Substitutions in a minibinder against a Fistulifera solaris peptidase C-terminal domain

The surface covered by this binder was mostly β-strand, a hydrophobic patch with charged and polar side chains along one side and a short loop at the end of the chain. It belongs to the peptidase C-terminal archaeal/bacterial domain-containing protein of Fistulifera solaris, and the sequence shown may be one domain of that protein.

Target: MTFNRTCGSTFFALMLSSLALSLGQSSAIDMNLFGGRRNQFLCLGEDFDIVKLNDGQATRTSVLGANLFRRYSFTVTTETNIAECVTTGGDNGDVDLFICDTSDAGACMENPHDSSTESGTSESVATIVGAQTWYVIVKAGLAPTSFSVRCDENLPLP

Starting binder, 73 residues: QNYRLFYYRKGNRNVFIVFEDNSAVVLVKDRETGEKTRFTAPPTLEAIRKRARKLSSEEVRRLIEEALRALEQ

This is the structural model for those sequences.
């Protein structure tokens, strides 16, 4: 129980470390809770579940469990540009796509820089971005969903 | 420098129209082939339409017209 509040409120339990738990998933959750994941619930730790996107290169097809999300980073290299991010997938399932200036998934999805949250697996968003690292979140809806994601820098602006 | 972006996508082809005070930049991109067409125009839809008519590609002209019609809605 005490360690279940691990992602910020149970540091004392972690400090006592009576239990080497593997409970994490995303940045807030990073544990091998269900045997399918060896990386644990390390809510204090690194953002090691953020996958870097290469400009113009689609990820391999990934599968997200229902209501889970995956985080990506995309670095804009010019002072002002248009970024376009696109998901693609099959006819089944649903994903939502968010682009943000924060790696915090909750904050990002609550108040994104831009988003596409229509039904299905084909989502796209394009927005004006500055030279920095941006974060992209893909979240599955009520069913496990296969997808790939790609971001491009498109048009340097003066 | 307040940019306003209009984004129109049809399959693997995109039109970006970026408006600023004195100009608009139009970019048409095919994500599959990597082909790009880019031009500037005064920042009105009619000016963009006039400039687009001078482009050599019928496909690009048609896509820009579709995007402009969508923007007018």
């Amino acid at each position: 129980m005490t360690f279940n509040r691990t992602c910020g409120s149970t540091f004392f339990a972690l400090m006592l470390s009576s239990l080497a738990l593997s409970l994490g998933q995303s940045s807030a959750i990073d544990m091998n809770l269900f045997g399918g994941r060896r990386n644990q619930f390390l809510c204090l730790g690194e953002d090691f579940d953020i996958v870097k996107l290469n400009d113009g290169q689609a990820t391999r097809t990934s599968v997200l469990g229902a209501n889970l999300f995956r985080r990506y980073s995309f670095t804009v290299t010019t002072e002002t540009n248009i970024a376009e991010c696109v998901t693609t997938g099959g006819d089944n399932g649903d994903v939502d796509l968010f682009i943000c200036d924060t790696s915090d998934a909750g904050a990002c999805m609550e108040n994104p820089h831009d988003s596409s949250t229509e039904s299905g697996t084909s989502e796209s968003v394009a927005t004006i971005v500055g030279a920095q690292t941006w974060y992209v979140i893909v979240k599955a809806g009520l069913a496990p969903t296969s997808f790939s994601v790609r971001c491009d820098e498109n048009l340097p602006l003066p | 420098q307040n940019y306003r972006l209009f984004y129109y996508r049809k399959g693997n082809r995109n039109v970006f129209i970026v408006f600023e005070d004195n100009s608009a930049v139009v970019l048409v991109k095919d994500r599959e082939t990597g082909e790009k067409t880019r031009f500037t125009a005064p920042p009105t839809l009619e000016a963009i339409r006039k400039r687009a008519r001078k482009l050599s590609s019928e496909e690009v002209r048609r896509l820009i017209e579709e995007a402009l019609r969508a923007l007018e809605q």

The binder laid a four-stranded sheet across this surface. Its Tyr3, Leu5, Phe16 and Val18 lay against a patch that included target Ile82, Ala126, Ile128 and Leu157, while its Val25 and Arg38 met target Leu155. Binder Tyr7, Arg9, Asn14, Lys29 and Arg31 faced the polar side, around target Glu84, Ser124, Arg150 and Asp152.

All structures and outcomes here were computed, and none was tested by experiment. Each variant was made from, and compared with, the parent sequence, meaning the best design up to that point. Substituted positions always belong to the binder.

Variant 1. Val18 to Tyr and Arg31 to Ile were predicted to diminish binding greatly. The model could not place the variant reliably. In the parent, Val18 rested on target Ile82 and Leu157, where a phenol ring may have been too bulky. Arg31 formed a salt bridge with target Glu84, which isoleucine cannot do. Either substitution could have been responsible.

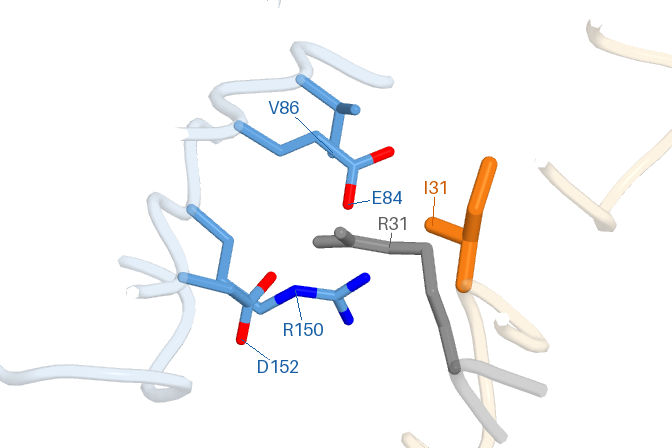
Arg31 to Ile near target Glu84, Val86, Arg150 and Asp152, with the old side chain gray, the new one orange and target residues blue. The close-ups each come from a single predicted structure, whose polar contacts are dashed; only those that persist from model to model count as bonds in the text.

Variant 2. With Tyr7 to Met, Phe16 to Tyr and Arg38 to Met, the binder underperformed badly in silico. No dependable complex emerged. Tyr7 had hydrogen-bonded to target Glu84 and Ser124, and methionine has neither its hydroxyl nor its flat ring. Phe16 had lain against target Ile82 and Ala126, where an added hydroxyl might be awkward, and Arg38 against Leu155.

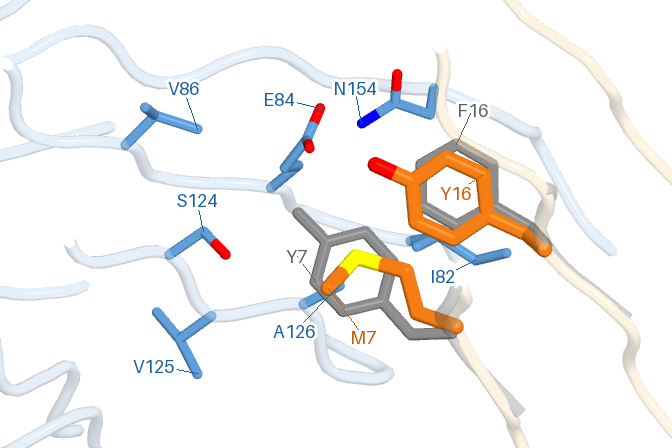
Phe16 to Tyr and Tyr7 to Met, laid onto the parent's pose, near target Ile82, Glu84, Ser124 and Ala126.

Variant 3. Tyr7 to Phe and Arg38 to Tyr made the design less likely to bind, by the model. Phe7 still touched target Glu84 and Ala126, but lost the hydrogen bonds to Glu84 and Ser124 and the packing on Ser124 and Val125. Tyr38 met target Leu155 as arginine had, while binder Arg9 and Val25 each lost packing. The missing hydroxyl was a plausible cause, though it was not tested alone.

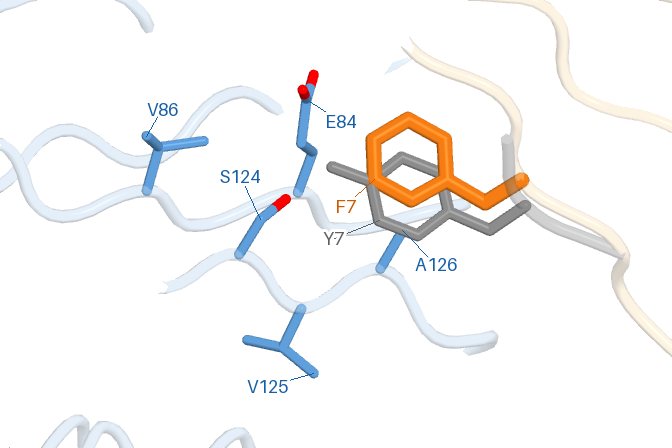
Tyr7 to Phe beside target Glu84, Ser124, Val125 and Ala126.

Variant 4. Asn12 to Asp, Asn14 to Arg and Val25 to Thr together outperformed the parent in silico. Asn14 had hydrogen-bonded to target Glu84. The longer, positive Arg14 packed on that glutamate, formed a salt bridge with it and hydrogen-bonded to target Ser124. Thr25, similar in shape to valine, kept the contact with target Leu155, and position 12 made no steady contact either way. The new charge pair offered the likeliest explanation, but all three substitutions were carried forward together.

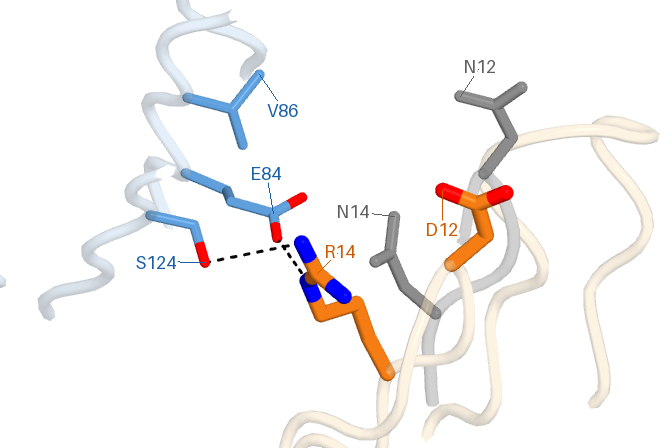
Asn14 to Arg and Asn12 to Asp, with target Glu84, Val86 and Ser124.

Variant 5. Asp30 to Asn, Arg51 to Glu and Ala70 to Glu were predicted to boost binding. None of these positions, one in the third strand and two in the helices, touched the target steadily before or after. Elsewhere, binder Arg31 gained packing on target Arg150, while binder Arg9 and Arg14 lost hydrogen bonds to target Ser124. The contacts did not explain the gain. This variant became the parent sequence.

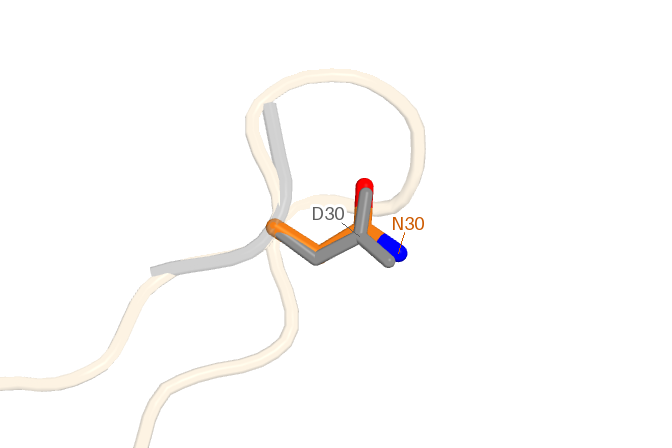
Asp30 to Asn, with the old binder laid onto the new pose and no target residue close enough to draw.

Variant 6. The combination of Glu20 to Arg, Arg31 to Val and Arg38 to Tyr underperformed in silico. From its loop, Arg31 had formed salt bridges with target Glu84 and Asp152 and packed on Val86 and Arg150. The short, uncharged Val31 only grazed Arg150. Arg20 gained packing on target Pro158, and Tyr38 stayed on Leu155. Losing the salt bridges may have outweighed the added contact, although Tyr38, shared with variant 3, could also have contributed.

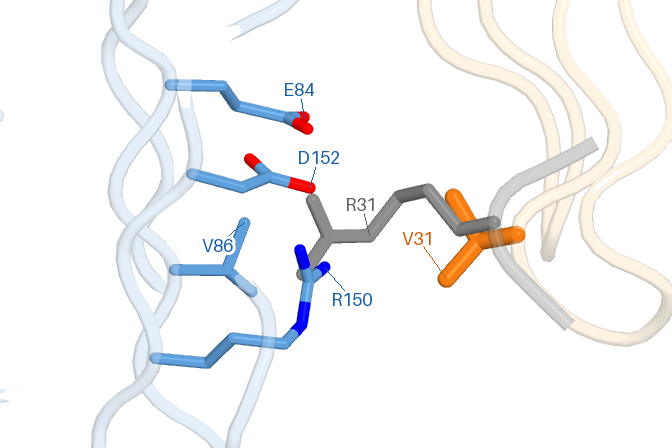
Arg31 to Val near target Glu84, Val86, Arg150 and Asp152.

Variant 7. Leu5 to Phe, Leu27 to Asp and Arg31 to Phe left the binder far less likely to bind, by the model. Its position on the target became uncertain. Leu5 had fitted against target Ile82, Ala126, Thr127 and Ile128, where a rigid ring might not. Asp27 put a charge where leucine had met target Leu155, and Phe31 could not pair with the target's acidic residues.

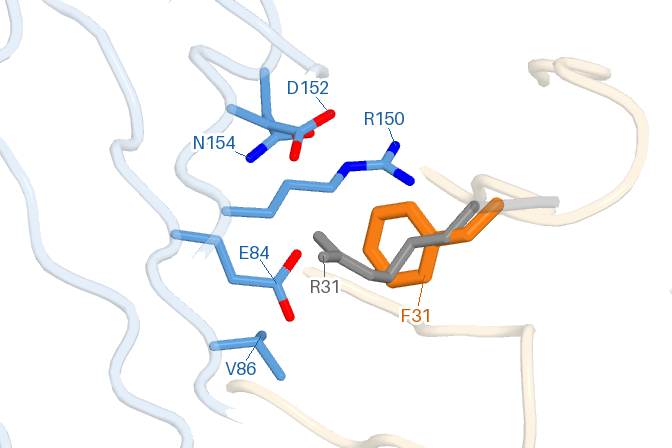
Arg31 to Phe, laid onto the parent's pose, near target Glu84, Val86, Arg150 and Asp152.

Variant 8. For Leu27 to Pro and Arg38 to Lys, the prediction was sharply diminished binding. No trustworthy pose was found. Both original residues had packed on target Leu155. Lysine retains arginine's charge and much of its reach, so proline was the stronger suspect: it lacks a backbone amide hydrogen and could have disrupted the third strand.

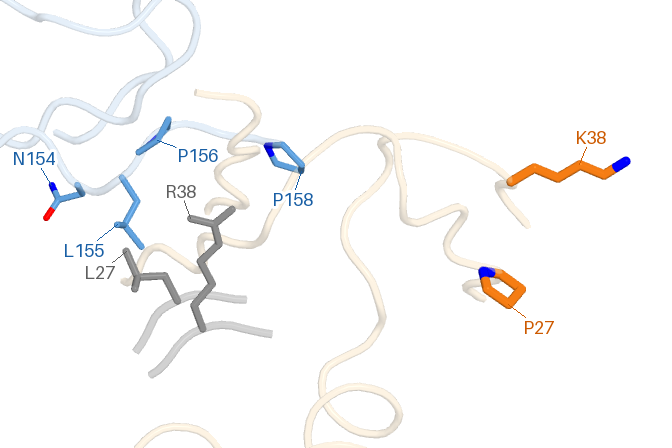
Leu27 to Pro and Arg38 to Lys, laid onto the parent's pose, near target Asn154, Leu155, Pro156 and Pro158.

Variant 9. Tyr3 to Trp, Arg14 to Tyr and Val18 to Ile underperformed by a wide margin in silico. The model settled on no reliable complex. Tyr14 could not keep the salt bridge to target Glu84. The other substitutions enlarged side chains already in contact, Tyr3 with target Thr80 and Leu157 and Val18 with Ile82, Ile128 and Leu157, so crowding was also possible.

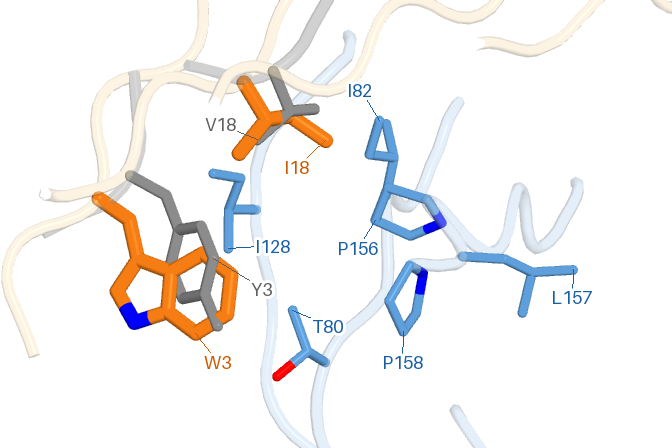
Val18 to Ile and Tyr3 to Trp near target Thr80, Ile82, Ile128 and Leu157.

Variant 10. Leu5 to Tyr, Tyr7 to Pro and Val18 to Ile were predicted to diminish binding severely. The variant could not be positioned with confidence. Pro7 removed the ring and hydroxyl that had engaged target Glu84 and Ser124, and may have distorted the first strand. Tyr5 and Ile18 both added bulk where the parent already touched target Ile82 and Ile128.

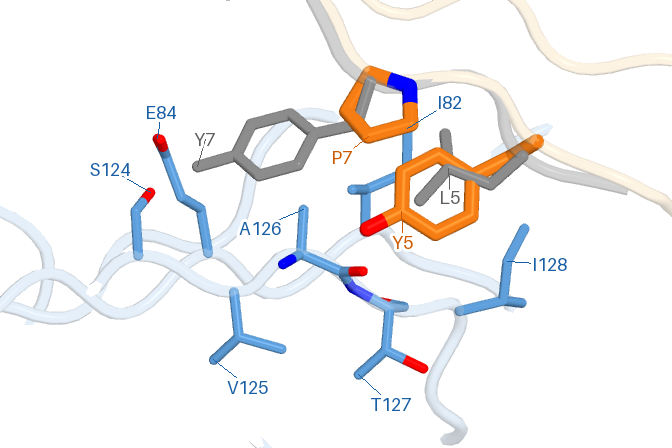
Leu5 to Tyr and Tyr7 to Pro, laid onto the parent's pose, near target Ile82, Glu84, Ser124 and Ile128.

Variant 11. By the model, Arg13 to Glu and Leu27 to Met made the design more likely to bind. Position 13 had no steady target contact in either form, and Met27 packed on target Leu155 as leucine had. Nearby, binder Thr25 regained packing on Leu155, and binder Arg38 gained a hydrogen bond to the backbone of target Pro156. Flexible methionine may have let this edge settle more closely, though the charge reversal could also have helped. Both substitutions entered the parent sequence.

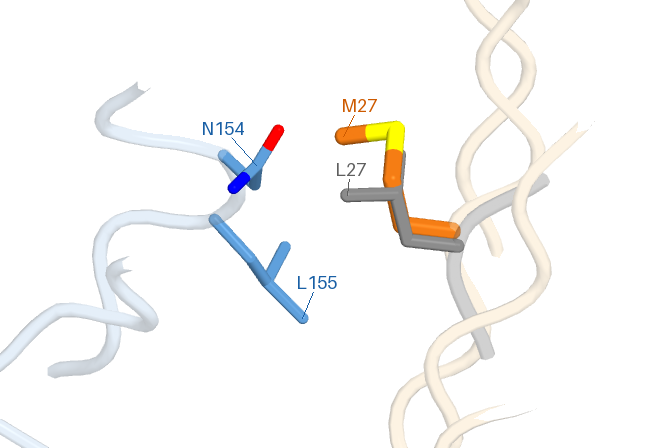
Leu27 to Met beside target Asn154 and Leu155.

Variant 12. Tyr3 to Trp with Phe16 to Tyr underperformed markedly in silico. Trp3 kept the packing on target Thr80, Ile128 and Leu157. Tyr16 still touched target Ile82 and Asn154 and gained hydrogen bonds to Glu84 and Asn154, but it no longer packed on Glu84, and the whole pose shifted. New hydrogen bonds need not be a gain if the binder has to move to accommodate them, although either enlarged ring could have caused the movement.

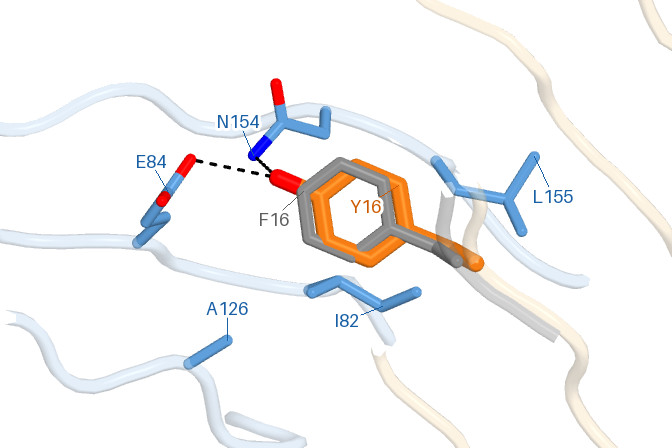
Phe16 to Tyr among target Ile82, Glu84, Ala126 and Asn154.

Variant 13. Phe16 to Tyr, Thr25 to Tyr and Arg31 to Lys were predicted to diminish binding substantially. Tyr16 again traded packing on target Glu84 for hydrogen bonds, and Tyr25 left target Leu155 for Leu157 and Pro158. Lys31 kept the salt bridges to Glu84 and Asp152 and hydrogen-bonded to Asn154, but lost arginine's packing on Glu84, Val86 and Arg150 and its backbone hydrogen bond with Arg150. Preserving charge thus did not preserve fit. Every variant containing Tyr16 had fared much worse, which cast suspicion on it without isolating it.

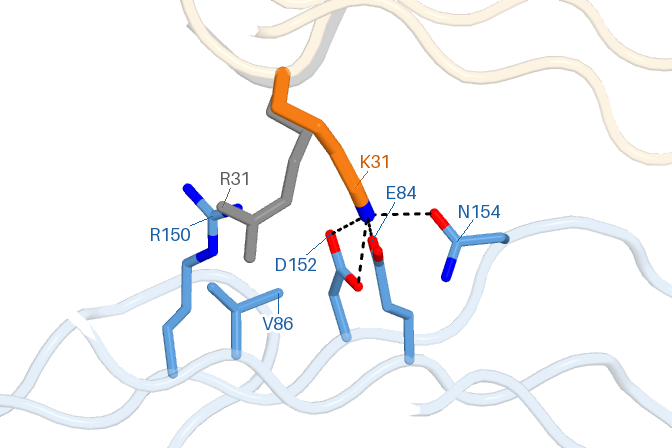
Arg31 to Lys near target Glu84, Val86, Arg150, Asp152 and Asn154.

Variant 14. A binder carrying Arg4 to Ile, Leu5 to Ala and Phe16 to Ile was much less likely to bind, by the model. It had no well-defined pose. Arg4 had only brushed target Ile128, whereas Leu5 and Phe16 had both pressed on Ile82. Shrinking the two together probably left the hydrophobic center poorly filled.

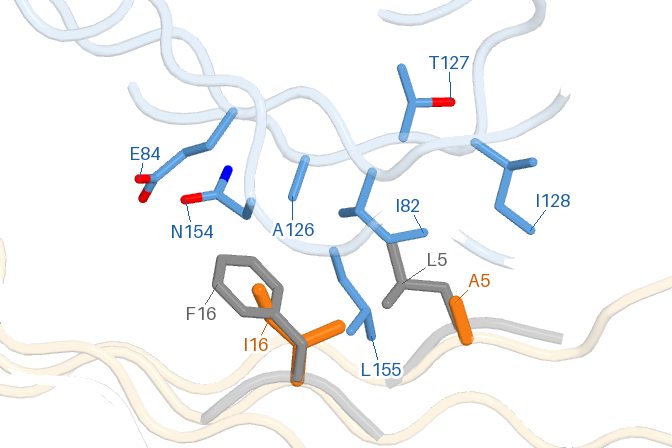
Phe16 to Ile and Leu5 to Ala, laid onto the parent's pose, near target Ile82, Glu84, Ala126 and Ile128.

Variant 15. Leu5 to Tyr, Tyr7 to Trp and Phe16 to Arg underperformed heavily in silico. No convincing complex was obtained. Tyr5 and Trp7 needed more room along the target strand carrying Ala126, and Trp7 lacked the hydroxyl suited to Glu84 and Ser124. Arg16 might have paired with target Glu84, but it also put a charge where phenylalanine had covered the nonpolar Ile82.

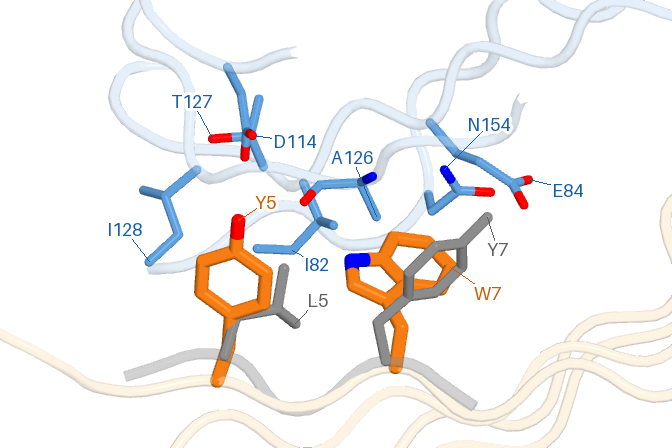
Leu5 to Tyr and Tyr7 to Trp, laid onto the parent's pose, near target Ile82, Glu84, Ala126 and Ile128.

Variant 16. Phe16 to Leu and Val18 to Ile were predicted to diminish binding greatly. Although both positions stayed hydrophobic, the model lost any reliable placement. Leucine lacks the flat face that Phe16 had presented to target Ile82, Glu84 and Asn154, and isoleucine adds a carbon where Val18 had met Ile82 and Leu157. Shape appeared to matter here as well as hydrophobicity.

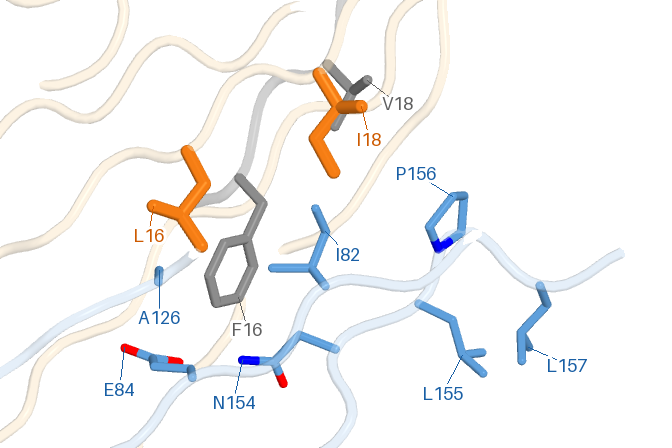
Phe16 to Leu and Val18 to Ile near target Ile82, Glu84, Asn154 and Leu157.

The best design overall was variant 11, which far outperformed the starting binder in silico and had a confidently predicted interface. It carried Asn12 to Asp, Arg13 to Glu, Asn14 to Arg, Val25 to Thr, Leu27 to Met, Asp30 to Asn, Arg51 to Glu and Ala70 to Glu.

Final binder: QNYRLFYYRKGDERVFIVFEDNSATVMVKNRETGEKTRFTAPPTLEAIRKEARKLSSEEVRRLIEEALRELEQ

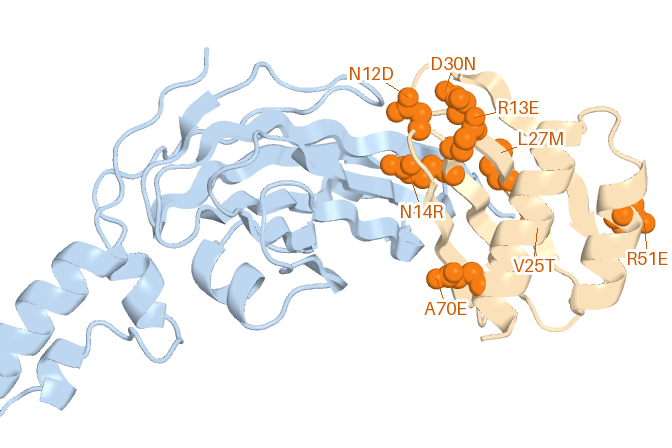
The whole final complex, with the target pale blue, the binder pale orange and side chains that differ from the start shown as orange spheres.

For this target, the predictions favored a closely fitted hydrophobic center: binder Leu5, Phe16 and Val18 around target Ile82, with Tyr3 over Thr80, Ile128 and Leu157. On the polar side, they favored a ring with a hydroxyl at binder position 7, meeting target Glu84 and Ser124, and long positive side chains nearby. Binder Arg14 paired with Glu84, Lys29 with Asp152, and Arg31 with both, despite the like charge of target Arg150. Around target Leu155, the preferred set was a small Thr25, a flexible nonpolar Met27, and Arg38, which also reached the backbone of Pro156.

The predictions argued against resizing the central side chains, adding a hydroxyl at position 16, replacing Tyr7 or Arg31, and putting proline into the strands or aspartate beside target Leu155. Because substitutions always came in groups, these preferences are inferences about individual positions, and whether any of the designs really binds remains unknown.